The starting design was a 118-residue nanobody (VHH) that could not be placed with confidence on its target, a DUF2808 domain-containing protein from Synechocystis. All structures and binding outcomes here came from computation, not experiment.

Target sequence: MTRPIPPDLGKIAGLAIASGVALMAFSGDFAMETVVVEAGELRGGVRFFSRPPQLVDSITTFNAVSIPAAKYYFTIALPEQAGEPLDRVVFQQQPNPDPINFYPEQTFAFFGDRHNRGQEIALESVNWDKTAGKITVTFAQAIAPGTIITIGLKPWKNPDVPGVYQFRVFALPPGTNSQAMDLGVARFQFYRGGTW

Starting design: QVQLQESGGGLVQAGGSLRLSCAASGTIGRIPAMGWYRQAPGKERELVAGIDSDGDPGYADSVKSRFTISRDNAKNTVYLQMNSLKPEDTAVYYCAAKPDYGSPIRYWGQGTQVTVSS

This is the structural model for those sequences.
Amino acid sequence: MTRPIPPDLGKIAGLAIASGVALMAFSGDFAMETVVVEAGELRGGVRFFSRPPQLVDSITTFNAVSIPAAKYYFTIALPEQAGEPLDRVVFQQQPNPDPINFYPEQTFAFFGDRHNRGQEIALESVNWDKTAGKITVTFAQAIAPGTIITIGLKPWKNPDVPGVYQFRVFALPPGTNSQAMDLGVARFQFYRGGTW
Amino acid sequence: QVQLQESGGGLVQAGGSLRLSCAASGTIGRIPAMGWYRQAPGKERELVAGIDSDGDPGYADSVKSRFTISRDNAKNTVYLQMNSLKPEDTAVYYCAAKPDYGSPIRYWGQGTQVTVSS
Repeated sequence: MTRPIPPDLGKIAGLAIASGVALMAFSGDFAMETVVVEAGELRGGVRFFSRPPQLVDSITTFNAVSIPAAKYYFTIALPEQAGEPLDRVVFQQQPNPDPINFYPEQTFAFFGDRHNRGQEIALESVNWDKTAGKITVTFAQAIAPGTIITIGLKPWKNPDVPGVYQFRVFALPPGTNSQAMDLGVARFQFYRGGTW
Repeated sequence: QVQLQESGGGLVQAGGSLRLSCAASGTIGRIPAMGWYRQAPGKERELVAGIDSDGDPGYADSVKSRFTISRDNAKNTVYLQMNSLKPEDTAVYYCAAKPDYGSPIRYWGQGTQVTVSS
């Protein structure tokens, strides 16, 4: 026969010393600092991927300069052993002769890849920093390890100057103290008179 | 393997309109991108318009606002509505299709002549 704990008497747990703390030791041996309870954080409080996500594909739907209907797809594989879910992805334009502008409200994501498109992924936010040439996509729910996803970015149009345009891609786990993982560079080639 | 059948070309006066069609047949499945190229005598073949599997179109600057591309996925057919035609639109128009955006393989039709007289 178990007795319920009265709720008013047992609920001051919020005052527990996280210490950390704990202990006692307190007649002549107080050591409050020695009773630090680790919060379960990785690497001194920094969250990071144990196994990196991989940028496995990147493609534009139209590679002709100036075309306004292109979409840029980026496919990322988050391994089962990633150690953290994927919270957000950053797309950083590298220096280029004709910066590409985006419609952040038309950004989308889905499970799977371009040929095997699954359910759409809800986004919490898309931040377009035009001055930095940077897009940050944050998922409404962090993506579980063992998942392949694709993110679509919608430019105003393809650049007017032909050449190679590069985006450095970063993945981040949840939290304000998380370490970005550099996934490398997506390269797009744009041509005058190009193909699809 | 895909075969493309074009239709709708012809002779038209400047300012007039034509509608080109391209039906794709053959191997099963949705072709991710289809579109139109044109080649005038003495010039290189150039992109006119393309459309992806979601129906999002792209246009060359020289035809933007005058031409409209569309597709009927159930029929694997794309259409090019050409309005306000100009003599410089005179060319052989080729339908093209890609089975995958990253694939080097592109299928071509035989071409259909469009001639715009002054």

Numbering is sequential along each chain and follows no antibody scheme. All substitutions were in the binder, and each design was compared with the best so far, called the working design.

## Design 1

D52L+D54Y+Y59F ranked lower than the starting design. Removing two negative charges made CDR2 more hydrophobic, but neither version had a reliable pose to explain the decline.

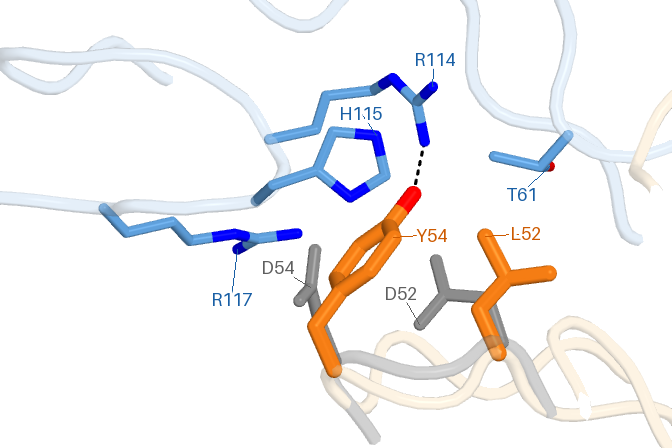
D54Y and D52L near target T61, R114, H115 and R117, with the old binder laid onto the new pose (old side chains gray, new orange, target residues blue). Each close-up shows one of several predicted models, with close polar atoms joined by dashes; the discussion ignores those that don't recur across predictions.

## Design 2

A33V+D52R+A97S was predicted to bind worse. It enlarged a CDR1 side chain, reversed a CDR2 charge and added a CDR3 hydroxyl, with placement still too uncertain to interpret.

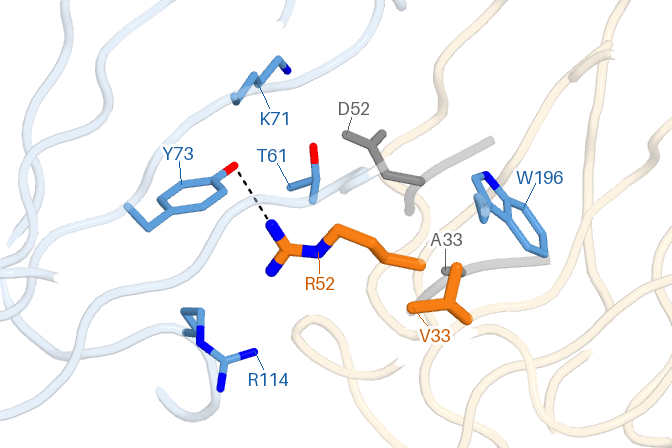
D52R and A33V with target T61, K71, Y73, R114 and W196.

## Design 3

A97I+G102Y was a poorer predicted binder. The bulkier CDR3 yielded no dependable contacts to examine.

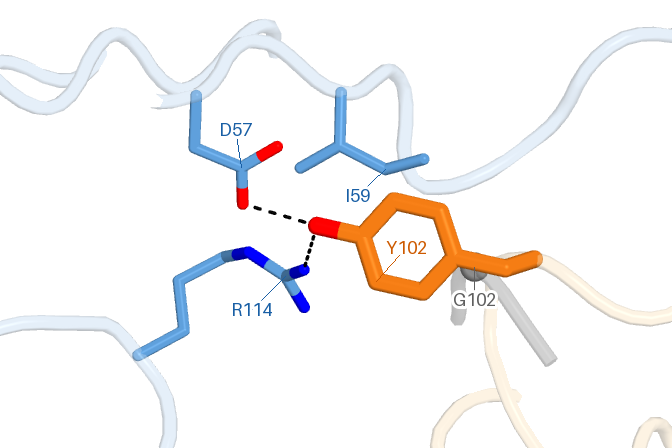
G102Y with target D57, I59 and R114.

## Design 4

G58A+D100E was predicted to be neutral. An added methyl in CDR2 and a longer acid in CDR3 left the pose unresolved, and the starting design was retained.

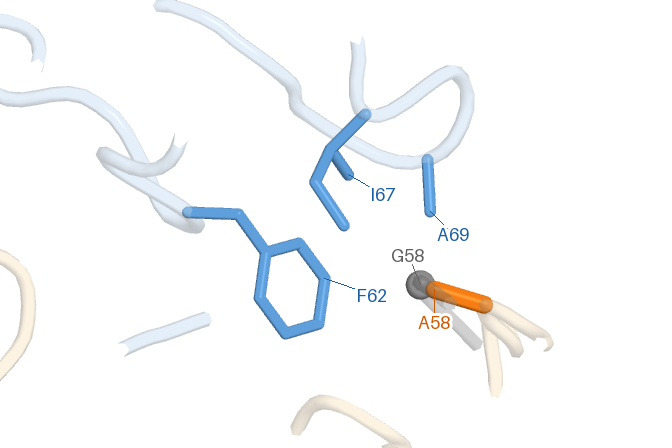
G58A with target F62, I67 and A69.

## Design 5

A33V+G58A ranked far higher and became the working design. A defined pose emerged, with binder V33 in CDR1 against target W196 and binder A58 in CDR2 against target F62 and I67. Added nonpolar surface plausibly suited this hydrophobic patch. Neither substitution could be credited alone, and each had appeared earlier in a combination that brought no gain.

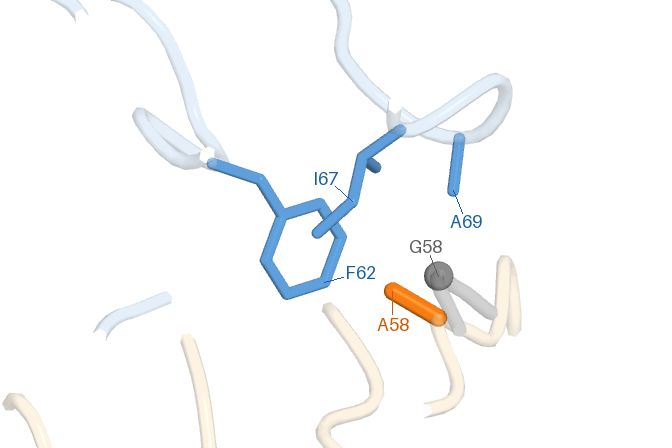
G58A beside target F62, I67 and A69.

## Design 6

G50S+D54A+D56Y was predicted to impair binding severely, and the pose became uncertain. Binder D54 and D56 had formed salt bridges with target K71, and D54 had also hydrogen-bonded to target Y73. Binder G50 had only grazed target F62 and W196. Losing the CDR2 carboxylates was a likely cause, though not an isolated one.

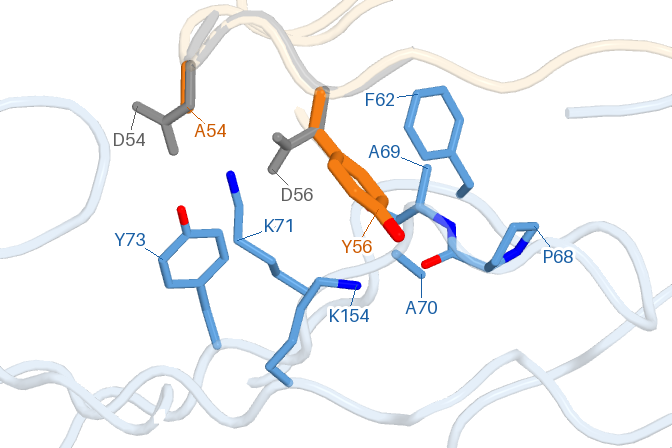
D56Y and D54A laid onto the earlier pose, with target residues including K71 and Y73.

## Design 7

Y101S ranked far lower. This CDR3 tyrosine had rested against target I59, T61 and R114, and with serine the binder lost its defined placement. The broad aromatic ring probably supplied packing that a short polar side chain could not.

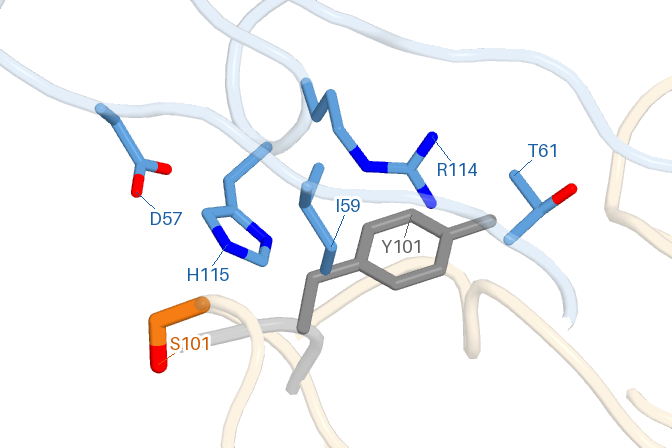
Y101S with target D57, I59, T61, R114 and H115.

## Design 8

V33H was predicted to be deleterious. Histidine only brushed target W196, where valine had packed, and a new hydrogen bond from binder K98 to target T195 did not compensate. Compact, nonpolar valine apparently fitted the indole ring better.

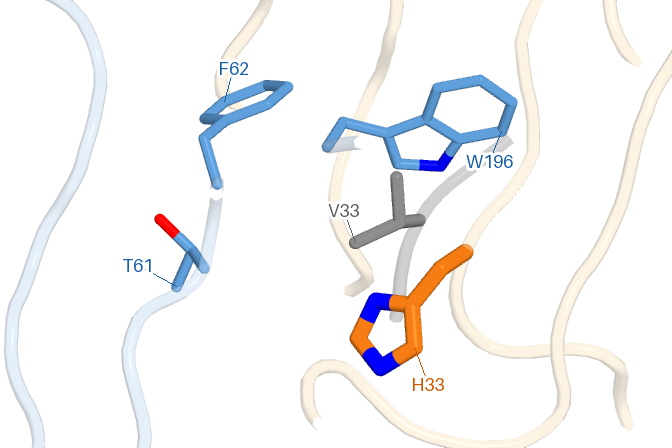
V33H with target T61, F62 and W196.

## Design 9

P32D+P104Y ranked lower. Neither proline had consistently touched the target, nor did the new Y104, but D32 in CDR1 formed a salt bridge with target R114. Binder R30, Y37 and S103 gained contacts with target H115, W196 and N63, respectively. However, binder Y101 lost its packing against target I59 and T61, which may have outweighed those gains.

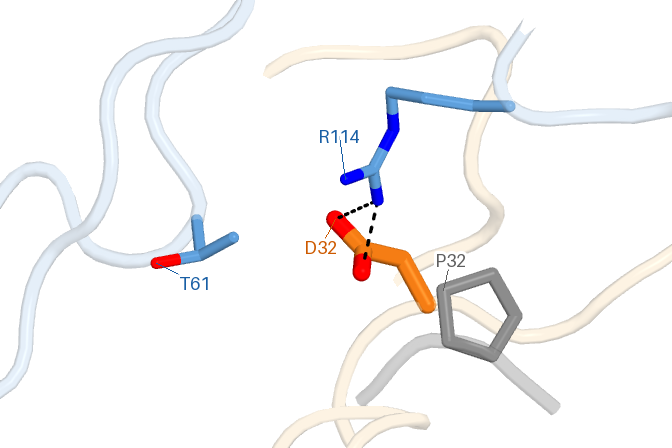
P32D with target T61 and R114.

## Design 10

P32D+D100E+S103G was predicted to improve binding and was carried forward. Binder D32 again paired with target R114. Binder E100 lost the hydrogen bond that D100 had made to target H115, while binder R30 gained both a hydrogen bond and packing there. Binder position 103 had no persistent contact before or after. The charge pair was a plausible contributor, although the substitutions were not separated.

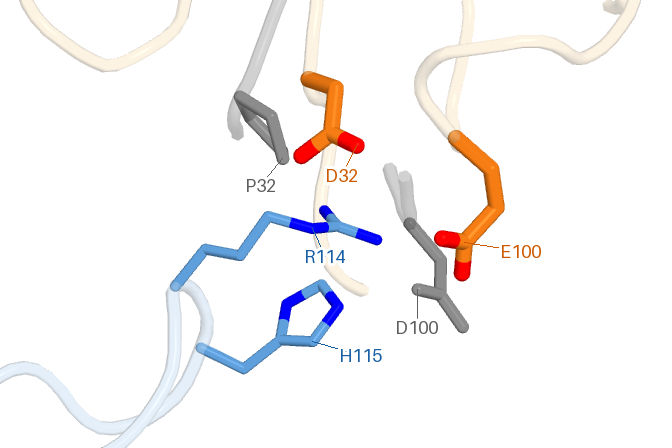
D100E and P32D with target R114 and H115.

## Design 11

P104Y alone was a much poorer predicted binder. Unlike proline, the tyrosine packed against and hydrogen-bonded to target Y191. Binder E100 and G103 also gained contacts with target H115 and N63, respectively, while binder Y101 parted from target T61. These changes, mostly gains, did not readily explain so large a decline.

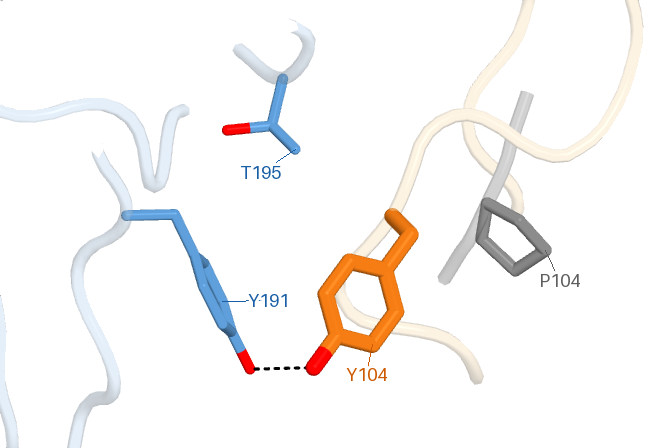
P104Y with target Y191 and T195.

## Design 12

A58L+G102I ranked about the same and was not kept. Leucine preserved alanine's packing against target F62 and I67 and also reached target P68, A69 and W196, while I102 lost glycine's glancing contact with target I59. Binder Y37 and K98 gained hydrogen bonds, but binder Y101 and I105 came away from target T61 and W196, respectively. Gains and losses may have cancelled.

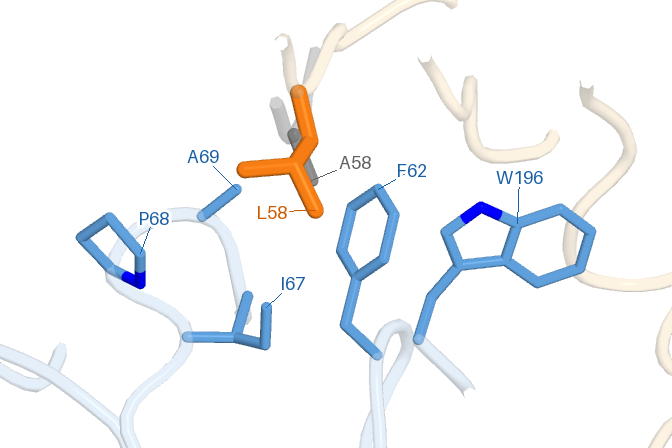
A58L with target F62, I67, P68, A69 and W196.

## Design 13

R30H+V33E+G50I was predicted to be neutral and was not adopted. In a shifted pose, H30 preserved arginine's interactions with target H115. E33 kept valine's packing against target F62 but not W196, while I50 packed against both, perhaps compensating. Binder D52 and K98 gained hydrogen bonds, whereas binder A58 and A96 lost their packing.

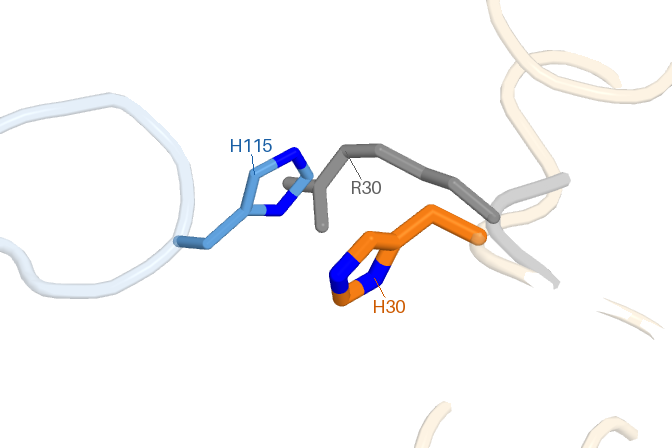
R30H with target H115, the old binder laid onto the new pose.

## Design 14

G50S+D52N+G103P was predicted to bind far worse and could not be placed reliably. Binder D52 had lain against target F62 and formed a salt bridge with target K71, whereas the glycines had made little or no contact. Neutralizing that acid may have been costly, but the added serine or a proline-stiffened CDR3 could also have contributed.

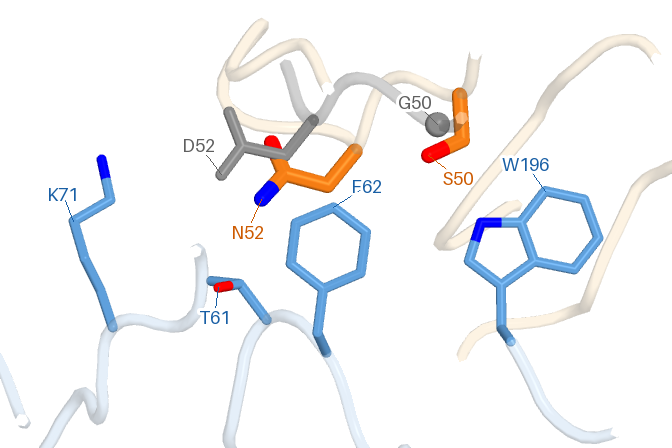
D52N and G50S with target T61, F62, K71 and W196.

## Design 15

G50F+D56L ranked far lower, again without a trustworthy pose. Leucine could not reproduce the salt bridge from binder D56 to target K71. Phenylalanine may also have crowded target F62 and W196, although isoleucine had been accommodated there in design 13.

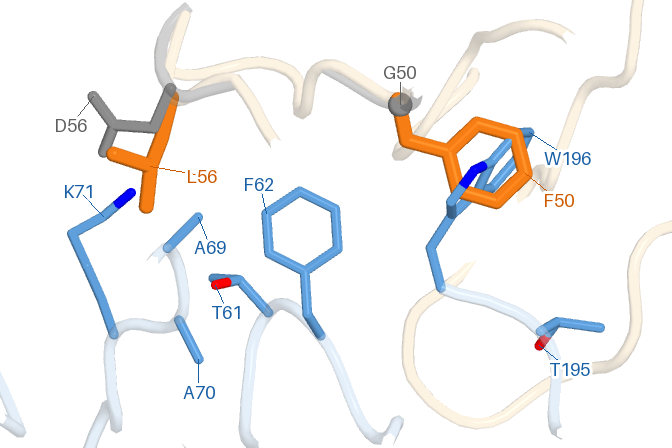
G50F and D56L laid onto the earlier pose, with target residues including F62, K71 and W196.

## Design 16

P57G was predicted to be beneficial and entered the working design. Both residues made only marginal contact with target A69, so the contacts did not explain the gain. A more flexible backbone may have helped neighboring CDR2 residues settle.

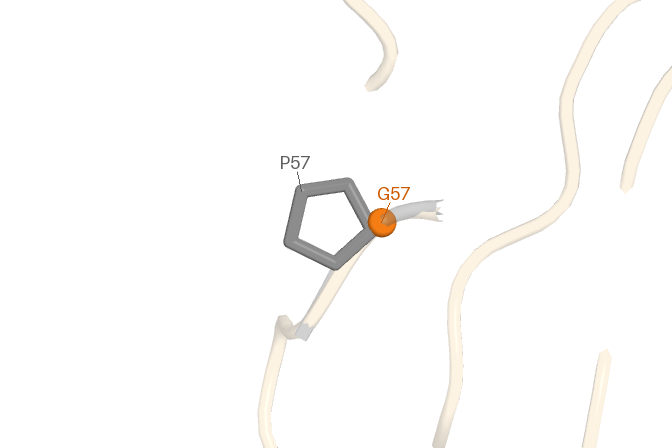
P57G, with no target residue close enough to be drawn.

## Design 17

P99V+Y101S+P104Y was predicted to be strongly deleterious. Serine lost the tyrosine's packing against target I59, T61 and R114, and binder position 99 remained without stable contact. Y104 reached target I59 and hydrogen-bonded to target R114, but binder A49 and I105 lost their contacts with target W196. A tyrosine further along CDR3 apparently could not stand in for Y101.

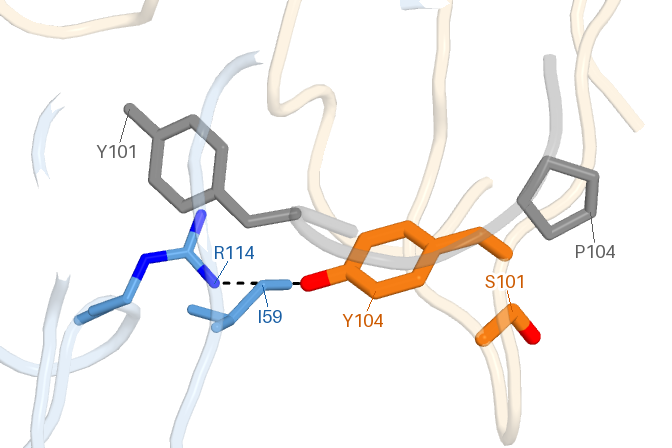
Y101S and P104Y with target I59 and R114, the old binder laid onto the new pose.

## The final design

Design 16, carrying P32D+A33V+P57G+G58A+D100E+S103G, was the best overall. It ranked far higher than the starting design, and its interface was predicted with moderate confidence.

Final sequence: QVQLQESGGGLVQAGGSLRLSCAASGTIGRIDVMGWYRQAPGKERELVAGIDSDGDGAYADSVKSRFTISRDNAKNTVYLQMNSLKPEDTAVYYCAAKPEYGGPIRYWGQGTQVTVSS

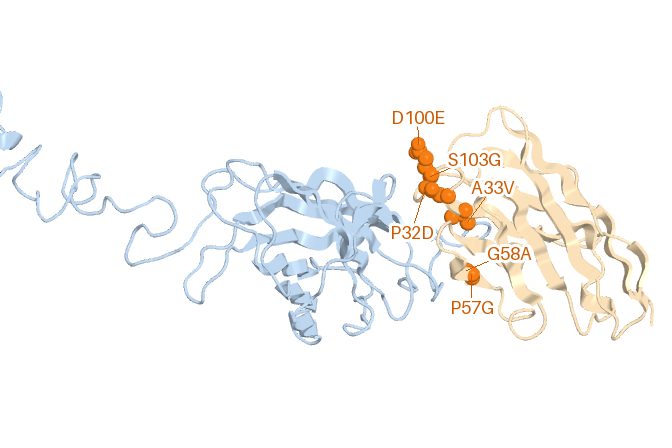
The whole final complex, with the target pale blue, the binder pale orange and side chains that differ from the start as orange spheres.

## What the predictions favored

The predictions favored acidic side chains facing the target's basic residues. Binder D52, D54 and D56 all paired with target K71, with D54 also reaching target R117 and Y73, and binder D32 paired with target R114. Binder R30 added packing and a hydrogen bond at target H115.

The target's hydrophobic F62, I67 and W196 were well served by small nonpolar side chains at binder positions 33 and 58. Binder Y37, L47, A96 and I105 also packed around target W196, supported by a backbone hydrogen bond from binder A49. Single substitutions showed a preference for aromatic tyrosine over serine at binder position 101, against target I59, T61 and R114, and for glycine over proline at binder position 57.

The predictions argued against V33H, Y101S and P104Y. They also disfavored every design that removed a CDR2 aspartate, although those removals always came with other substitutions. Extra bulk that added contacts, as at binder positions 58 and 104, brought no predicted gain in the designs tried.